# Fitting a nanobody to a C1q domain

How can a binder cover exposed aromatic rings while also satisfying the lysine and arginine beside them? That is the problem posed by this site on a C1q domain-containing protein from Pinctada imbricata.

Target: MTRNLKAPSPIYFSATLSSTFITTKSSDILVYNNVITNKGNGYNPSNGTFVCPRDGTYLIAYSVLNKRQNTLHAYLRINGSDKIKAVARGDHTFTSAERVSIHELRKGDQVNVIVSEQGSQVFGYSFSNFAATYIPG

Starting nanobody: EVQLQASGGGLVQPGGSLRLSCAASGITVSINEMSWYRQAPGKQREVVATISISGITNYQDSVEGRFTISRDMAKNTVYLQMNSLKPEDTAVYFCNAIDVRDGINDYWGQGTQVTVSS

The two are predicted to dock like this:
């Protein structure tokens, strides 16, 4: 076995919502606008989308804090296909939903977080986040 | 004691304007997320607009471009400027404050009636 002395460049991002996001249509993209870190520049805080910069395995996490909706459905969307779903059901209280998953991605794959319900409120102030990291292999 | 005093409602013709005020005491509007909600008869209370502690505003789709949320730090007051009013804007309007410094603590004001009819 030959030891590789060069690790691949790191790729990761972490972003939060700075303020409460109000969805304006069904299946709206949740735009986590407050970038904590964005190594590899795959995450675009203007549109809430991670564009995969390199083929490989990624750990992806998202959370939503539901601000008083009866039910809020969220999903991880990869290239328009809804993958990892969560529901925050809270009888008009603050409730959260979160998911962590691992995905094989190809360069150019688009990943974002979707909320089903129009007029939903996802609480800001770093109570809701979206993050991913490449897992070297 | 926290109090949120909403005022400025009334009867107005379609296409008209109103400015709602929410005077706060016991909290400071600049360090709370401030929101306006409305509730029409037989309907659930819904968010209309929010202004974050940093001043970022967000609006429900049906009011964007017509309504403006703002605040006056010196008067400790939040406003909702409502232009191009439509009959479907008829509702009781409520203001809400959320303090996020030590968890999530929120406060509600009494409502003010807005009626849009000819």
């Amino acid at each position: 076995m030959t030891r590789n002395l060069k690790a691949p460049s790191p790729i990761y991002f972490s972003a939060t919502l700075s303020s409460t996001f109000i969805t304006t249509k069904s299946s709206d993209i949740l735009v986590y606008n407050n970038v904590i870190t964005n190594k590899g520049n795959g995450y675009n805080p203007s549109n809430g989308t991670f564009v995969c910069p390199r083929d490989g395995t990624y750990l992806i996490a998202y959370s939503v804090l539901n601000k008083r909706q009866n039910t809020l459905h969220a999903y991880l969307r990869i290239n328009g296909s809804d993958k990892i779903k969560a529901v925050a059901r809270g009888d008009h209280t603050f409730t959260s939903a979160e998911r962590v998953s691992i995905h094989e991605l190809r360069k150019g794959d688009q990943v974002n977080v979707i909320v089903s319900e129009q007029g939903s409120q996802v609480f800001g102030y770093s109570f809701s986040n979206f993050a991913a990291t490449y897992i070297p292999g | 004691e926290v109090q949120l005093q909403a005022s400025g409602g009334g009867l107005v013709q379609p296409g008209g304007s109103l400015r709602l005020s929410c005077a706060a005491s016991g909290i400071t509007v600049s360090i709370n997320e401030m929101s306006w909600y409305r509730q029409a008869p037989g309907k659930q209370r819904e968010v209309v607009a929010t202004i974050s502690i940093s001043g970022i505003t967000n609006y429900q789709d049906s009011v964007e471009g017509r309504f403006t949320i703002s605040r006056d730090m010196a008067k400790n007051t939040v406003y909702l400027q409502m232009n191009s009013l439509k009959p479907e804007d008829t509702a009781v309007y409520f203001c809400n404050a959320i303090d996020v410094r030590d968890g999530i603590n929120d406060y509600w004001g009494q409502g003010t009636q807005v009626t849009v009819s000819s």

Nothing here is measured: all structures and binding effects are computed predictions. Numbering runs sequentially along each chain, without an antibody scheme. Every edit is made to the parent, the best binder so far.

## 1. Asn58Leu

Problem: Asn58 in CDR2 hydrogen-bonds to the backbone of target Thr20 and rests against Ile22. Which way does predicted affinity move with Asn58Leu?

Solution: Downward, so the parent stays. The variant cannot be placed reliably, but this position may prefer a side chain with a polar end.

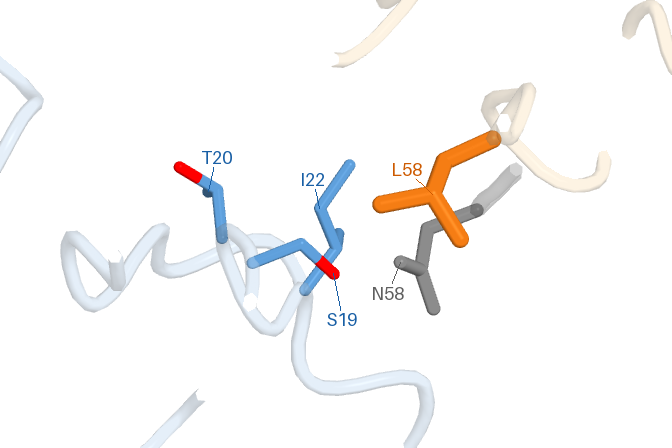
Asn58Leu, with the old side chain gray, the new one orange, and target Ser19, Thr20 and Ile22 blue. In every panel, a dashed line is a polar contact in that particular model; the text goes by what most predictions agree on, which may be fewer bonds.

## 2. Tyr59Phe

Problem: Tyr59 in CDR2 grazes target Ile22 and Thr24. Is Tyr59Phe favourable or unfavourable for predicted binding?

Solution: Neither; it looks neutral and is not kept. Phenylalanine makes the same glancing contacts, suggesting that the hydroxyl contributes little.

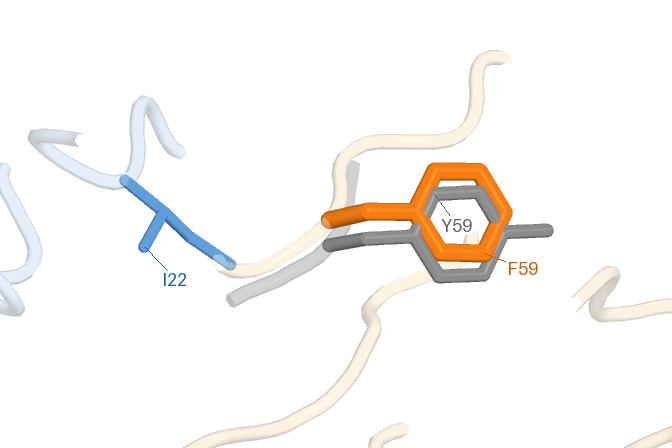
Tyr59Phe beside target Ile22.

## 3. Ser52Ala/Tyr59Ala/Val100Thr/Ile104Leu

Problem: Binder Ser52 and Val100 lie against target Tyr125, Tyr59 grazes target Ile22 and Thr24, and Ile104 brushes target Phe94. Are these CDR2 and CDR3 edits likely to reinforce the interaction?

Solution: No, they are predicted to undermine it and are dropped. Ala52 and Ala59 lose contact, although Thr100 meets target Phe123 and Tyr125, and Leu104 meets target Phe94, Phe123 and Phe127. Added contacts do not guarantee improvement.

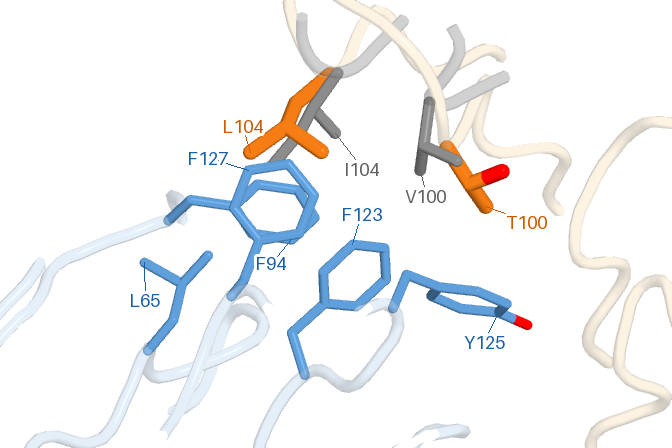
Ile104Leu and Val100Thr among target Leu65, Phe94, Phe123, Tyr125 and Phe127.

## 4. Ser35Leu/Thr50Ile/Ile98Val/Asp106Tyr

Problem: Binder Ser35 hydrogen-bonds to target Lys67, which Thr50 brushes and Ile98 presses against. Asp106 forms a salt bridge with target Arg68. Do these edits make the modelled association less stable?

Solution: Yes, much less, and the parent stands. No dependable structure emerges; removing polar partners from two positive charges is a plausible cause.

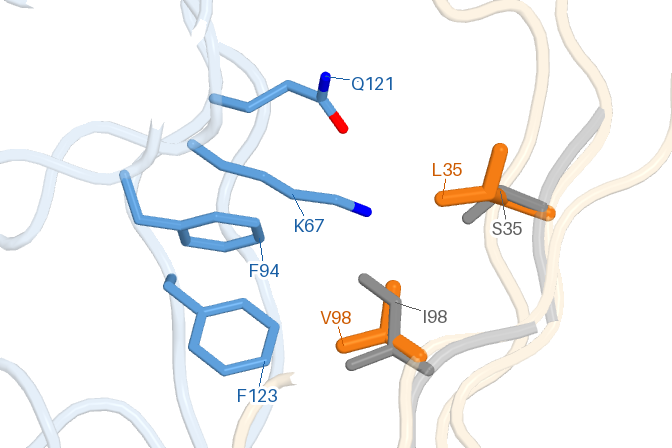
Ile98Val and Ser35Leu overlaid on the parent's pose, with target Lys67, Phe94, Gln121 and Phe123.

## 5. Thr50Glu/Ile53Asn/Tyr59Met/Asp106Ala

Problem: In CDR2, Thr50 and Tyr59 skim target Ile22, and Ile53 leans on target Tyr125. Asp106 in CDR3 pairs with target Arg68. How would these edits change the interaction?

Solution: They are predicted to weaken it greatly and are discarded. The new contacts are uncertain, but alanine cannot form a salt bridge, which may contribute.

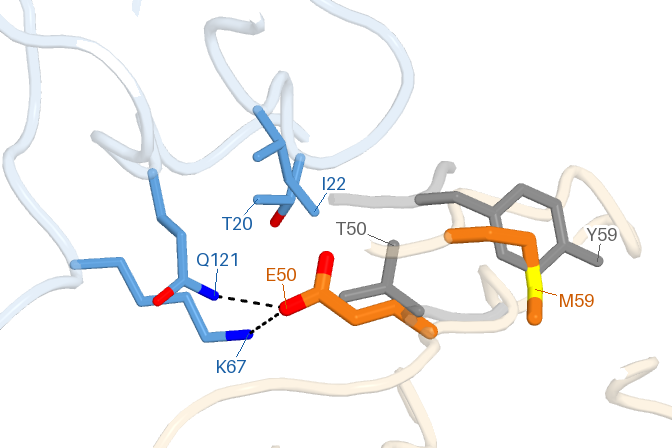
Thr50Glu and Tyr59Met with target Thr20, Ile22, Lys67 and Gln121.

## 6. Ile56Thr

Problem: Ile56 in CDR2 just reaches target Ser19. Where does predicted affinity go with Ile56Thr?

Solution: Essentially nowhere, so the parent remains. Threonine touches that serine just as lightly, suggesting little need for a hydrophobic group here.

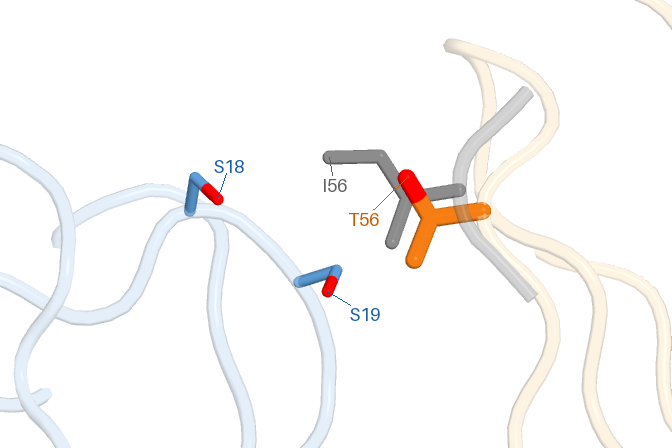
Ile56Thr near target Ser18 and Ser19.

## 7. Thr50Ser

Problem: Thr50 in CDR2 lightly touches target Ile22, Lys67 and Gln121. Is Thr50Ser favourable or unfavourable?

Solution: Unfavourable for predicted binding, so threonine stays. The variant has no trustworthy placement. Threonine's methyl may fill a small space or steady the binder's strand.

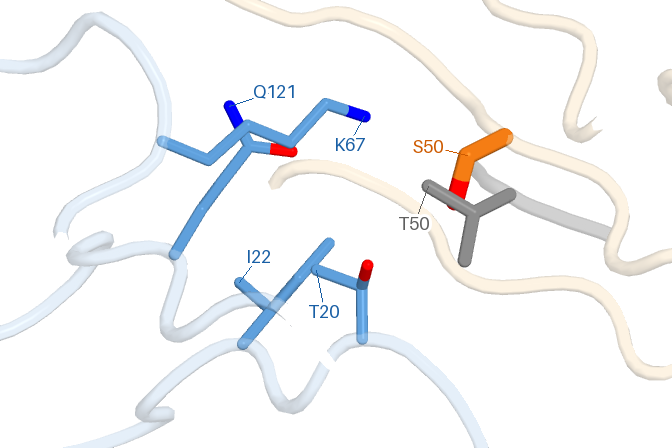
Thr50Ser with target Thr20, Ile22, Lys67 and Gln121.

## 8. Val100Met

Problem: Val100 in CDR3 sits against target Tyr125. Is Val100Met likely to reinforce the interaction?

Solution: No, it is expected to undermine it, and valine stays. The bound arrangement is unclear, but a compact, branched side chain may suit this aromatic surface better than a long, flexible one.

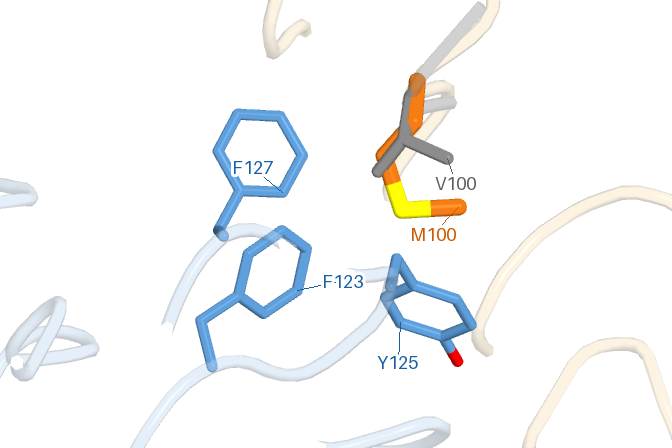
Val100Met beside target Phe123, Tyr125 and Phe127.

## 9. Ile98Val

Problem: Ile98 in CDR3 contacts target Lys67, Phe94 and Phe123. Does Ile98Val make the association less stable?

Solution: No, it is predicted to become more stable, and this variant becomes the parent. Val98 keeps both rings but no longer presses on the lysine, perhaps leaving it room to meet its polar partners. The same edit is in variant 4, where its companions presumably mask the benefit.

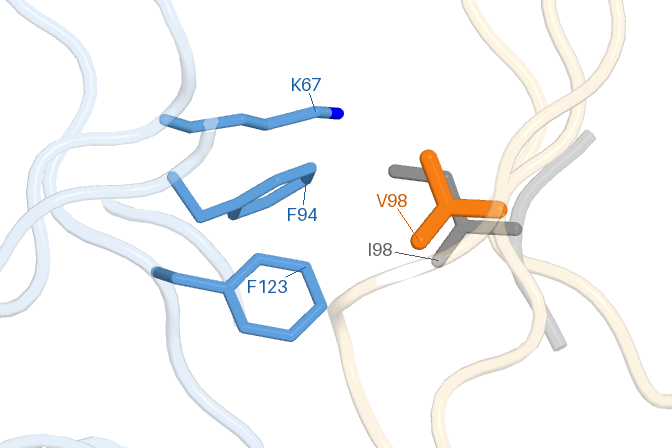
Ile98Val with target Lys67, Phe94 and Phe123.

## 10. Ser35Asn/Ser52Ala/Ile53Phe/Asp102Gly

Problem: Binder Ser35 hydrogen-bonds to target Lys67, Ser52 and Ile53 touch target Tyr125, and Asp102 grazes target Phe127. How would these edits across all three CDRs change the interaction?

Solution: They would sharply weaken the predicted interaction and are not kept. With no reliable structure, disturbed contacts around the lysine and tyrosine are only a guess.

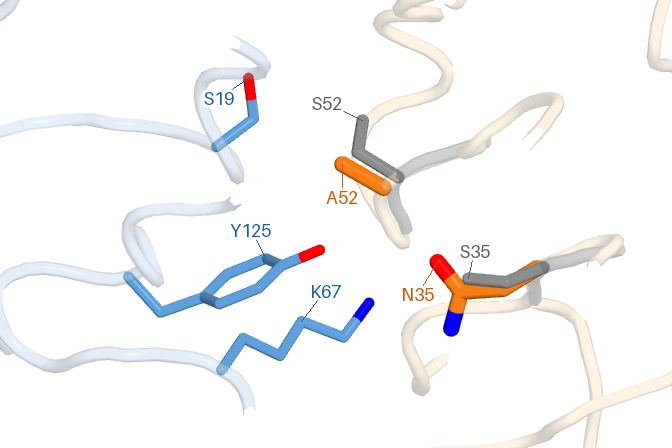
Ser52Ala and Ser35Asn with target Ser19, Lys67 and Tyr125.

## 11. Glu33Asp/Ile53Arg/Val100Ala/Asp106Asn

Problem: Glu33 in CDR1 pairs with target Lys67 and hydrogen-bonds to Thr20 and Tyr125. Binder Ile53 and Val100 also touch that tyrosine, and Asp106 pairs with target Arg68. Which way does predicted affinity move?

Solution: Steeply downward; the parent holds. The geometry is unresolved, but shortening one acid, neutralising another and adding arginine probably suits this positive site poorly.

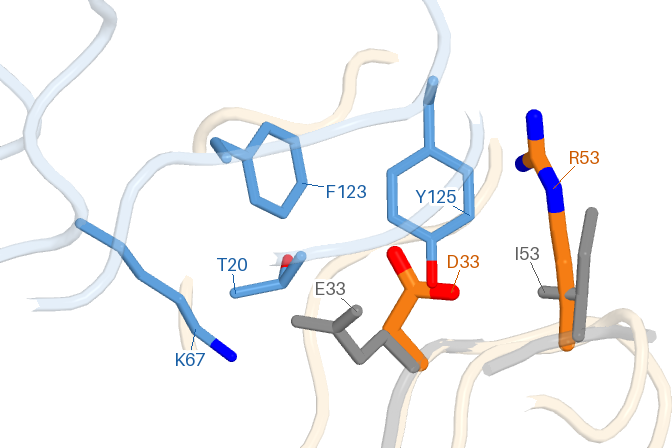
Glu33Asp and Ile53Arg overlaid on the parent's pose, with target Thr20, Lys67, Phe123 and Tyr125.

## 12. Ile56Thr

Problem: Binder Ile56 still skims target Ser19. With Val98 in place, is Ile56Thr favourable or unfavourable?

Solution: Neither; predicted binding is about level, and the parent is unchanged. The contact stays faint, consistent with a tolerant position.

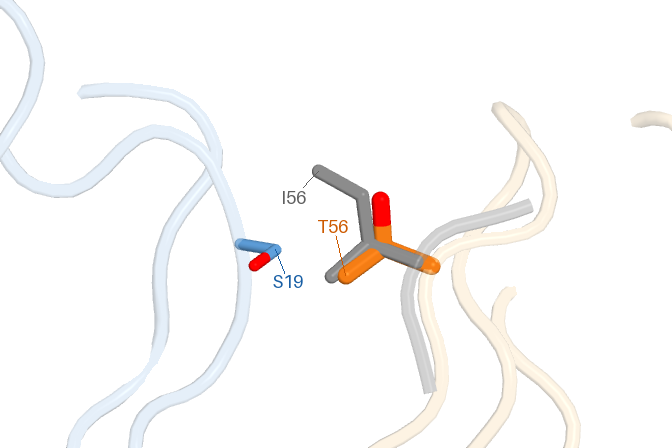
Ile56Thr beside target Ser19.

## 13. Ile56Thr/Asn58Arg/Asn105Ala/Asp106Glu

Problem: In CDR2, Ile56 grazes target Ser19, and Asn58 engages target Thr20 and Ile22. In CDR3, Asn105 has no lasting contact, and Asp106 pairs with target Arg68. Are these edits likely to reinforce the interaction?

Solution: Yes, reinforcement is predicted, and all four enter the parent. Arg58 loses the backbone hydrogen bond but stays against target Ile22, while Glu106 keeps the salt bridge. Thr56 and Ala105 add no contacts, but unedited Ile104 now settles on target Phe123 and Phe127. Since Ile56Thr alone is neutral, the gain probably involves the other edits, though none is isolated.

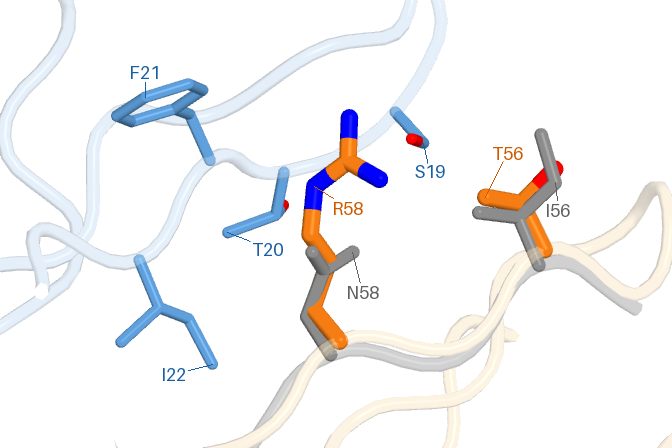
Asn58Arg and Ile56Thr with target Ser19, Thr20, Phe21 and Ile22.

## 14. Thr50Val/Ile53Val/Val100Met/Glu106Tyr

Problem: Binder Thr50 brushes target Ile22 and Gln121, Ile53 and Val100 meet target Tyr125, and Glu106 pairs with target Arg68. Do these edits destabilise the modelled association?

Solution: Yes, severely, and they are dropped. Val50 rests on target Ile22, Val53 gains a backbone hydrogen bond to target Tyr125, and Met100 retains its aromatic neighbours. However, Tyr106 shifts to target Lys67 and Phe94, and target Arg68 loses both its salt bridge and its contact with binder Trp108. That loss may outweigh the gains, although Val100Met is also unfavourable alone.

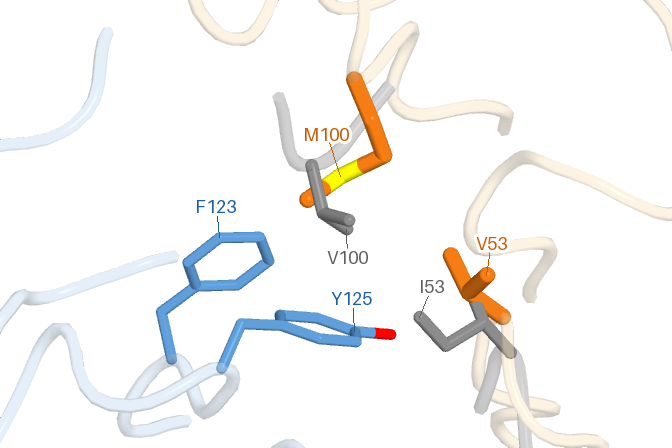
Val100Met and Ile53Val with target Phe123 and Tyr125.

## 15. Ser30Pro

Problem: Ser30 in CDR1 makes no persistent target contact. How would Ser30Pro change the interaction?

Solution: It is predicted to strengthen it, giving a new parent. Proline makes no steady contact either, but binder Asn32 gains a backbone hydrogen bond to target Tyr125 as Ile53 loses its hold on that ring. Thr56 settles against target Ser19, and Val100 reaches target Phe127. Proline may act indirectly by restricting the loop's shape.

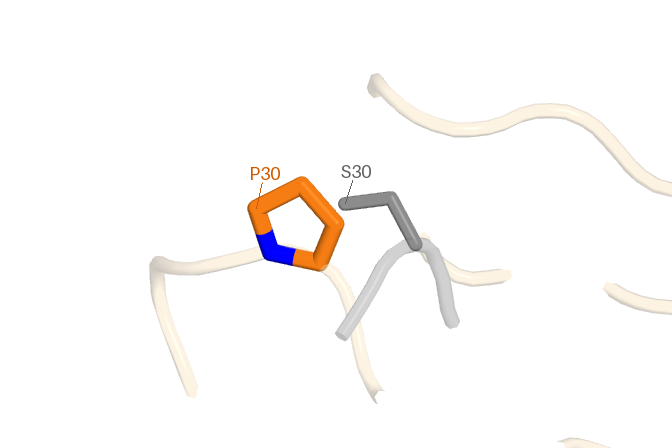
Ser30Pro, with no target residue near enough to draw.

## 16. Asp102Tyr

Problem: Asp102 in CDR3 now has no regular partner on the target. Which way does predicted affinity move with Asp102Tyr?

Solution: It stays about level, and aspartate remains. Tyrosine finds no partner either, which probably explains the indifference.

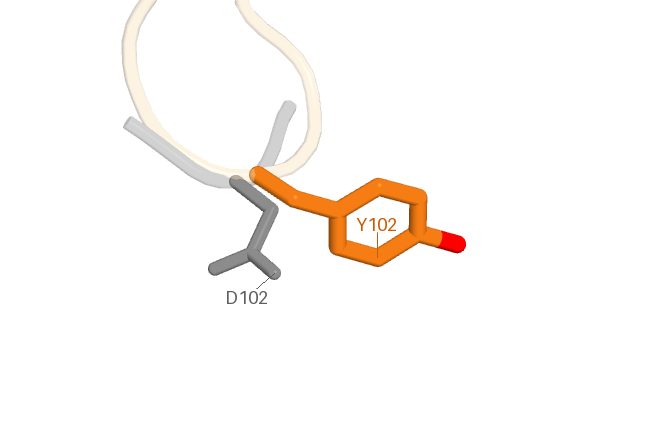
Asp102Tyr, with no target residue within drawing range.

## 17. Asn32Asp/Glu33Val/Arg58Ile/Glu106Pro

Problem: Binder Asn32 and Glu33 hydrogen-bond to target Tyr125, and Arg58 lies on target Phe21 and Ile22. Glu33 and Glu106 pair with target Lys67 and Arg68, respectively. Are these edits favourable or unfavourable?

Solution: Strongly unfavourable in the prediction, so the parent stays. No convincing complex emerges. Removing both salt-bridging acids is a likely cause, and proline may also distort CDR3.

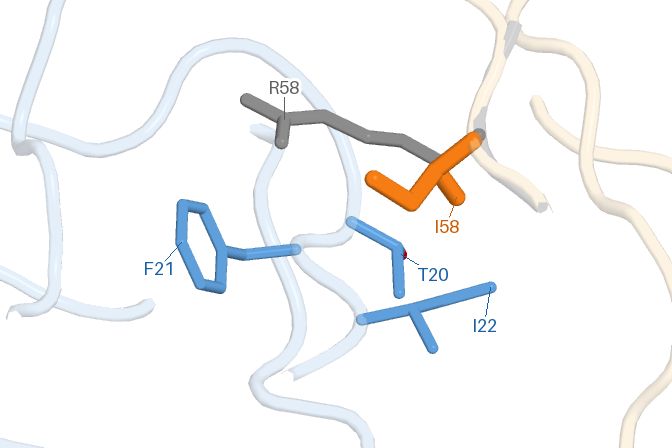
Arg58Ile overlaid on the parent's pose, with target Thr20, Phe21 and Ile22.

## What this target wants

The best design is variant 15, carrying Ser30Pro/Ile56Thr/Asn58Arg/Ile98Val/Asn105Ala/Asp106Glu. It is predicted to bind far better than the start, with a confidently modelled interface.

Final nanobody: EVQLQASGGGLVQPGGSLRLSCAASGITVPINEMSWYRQAPGKQREVVATISISGTTRYQDSVEGRFTISRDMAKNTVYLQMNSLKPEDTAVYFCNAVDVRDGIAEYWGQGTQVTVSS

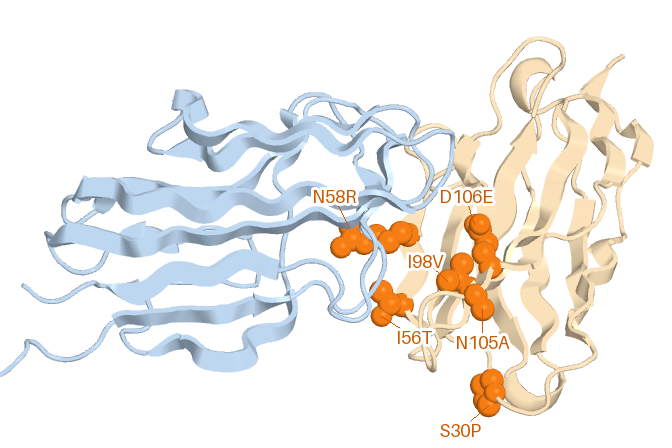
The final complex, with the target pale blue, the binder pale orange and the changed side chains as orange spheres.

The predictions favour acids at binder positions 33 and 106, facing target Lys67 and Arg68. Every variant that removes either acid fares far worse, though always alongside other edits. The target's aromatic patch of Phe94, Phe123, Tyr125 and Phe127 appears to suit branched hydrophobic side chains, supplied by binder Val98, Val100 and Ile104.

Near target Ile22, the predictions favour binder Thr50 and a polar-ended residue at 58, while framework Tyr37 and Val47 engage target Gln121. Proline at 30 helps without a contact of its own, and positions 56, 59 and 102 tolerate the single edits tried. The changes to avoid, by these predictions, are removing the acids, making 58 purely hydrophobic, trimming 50 to serine and lengthening 100 to methionine.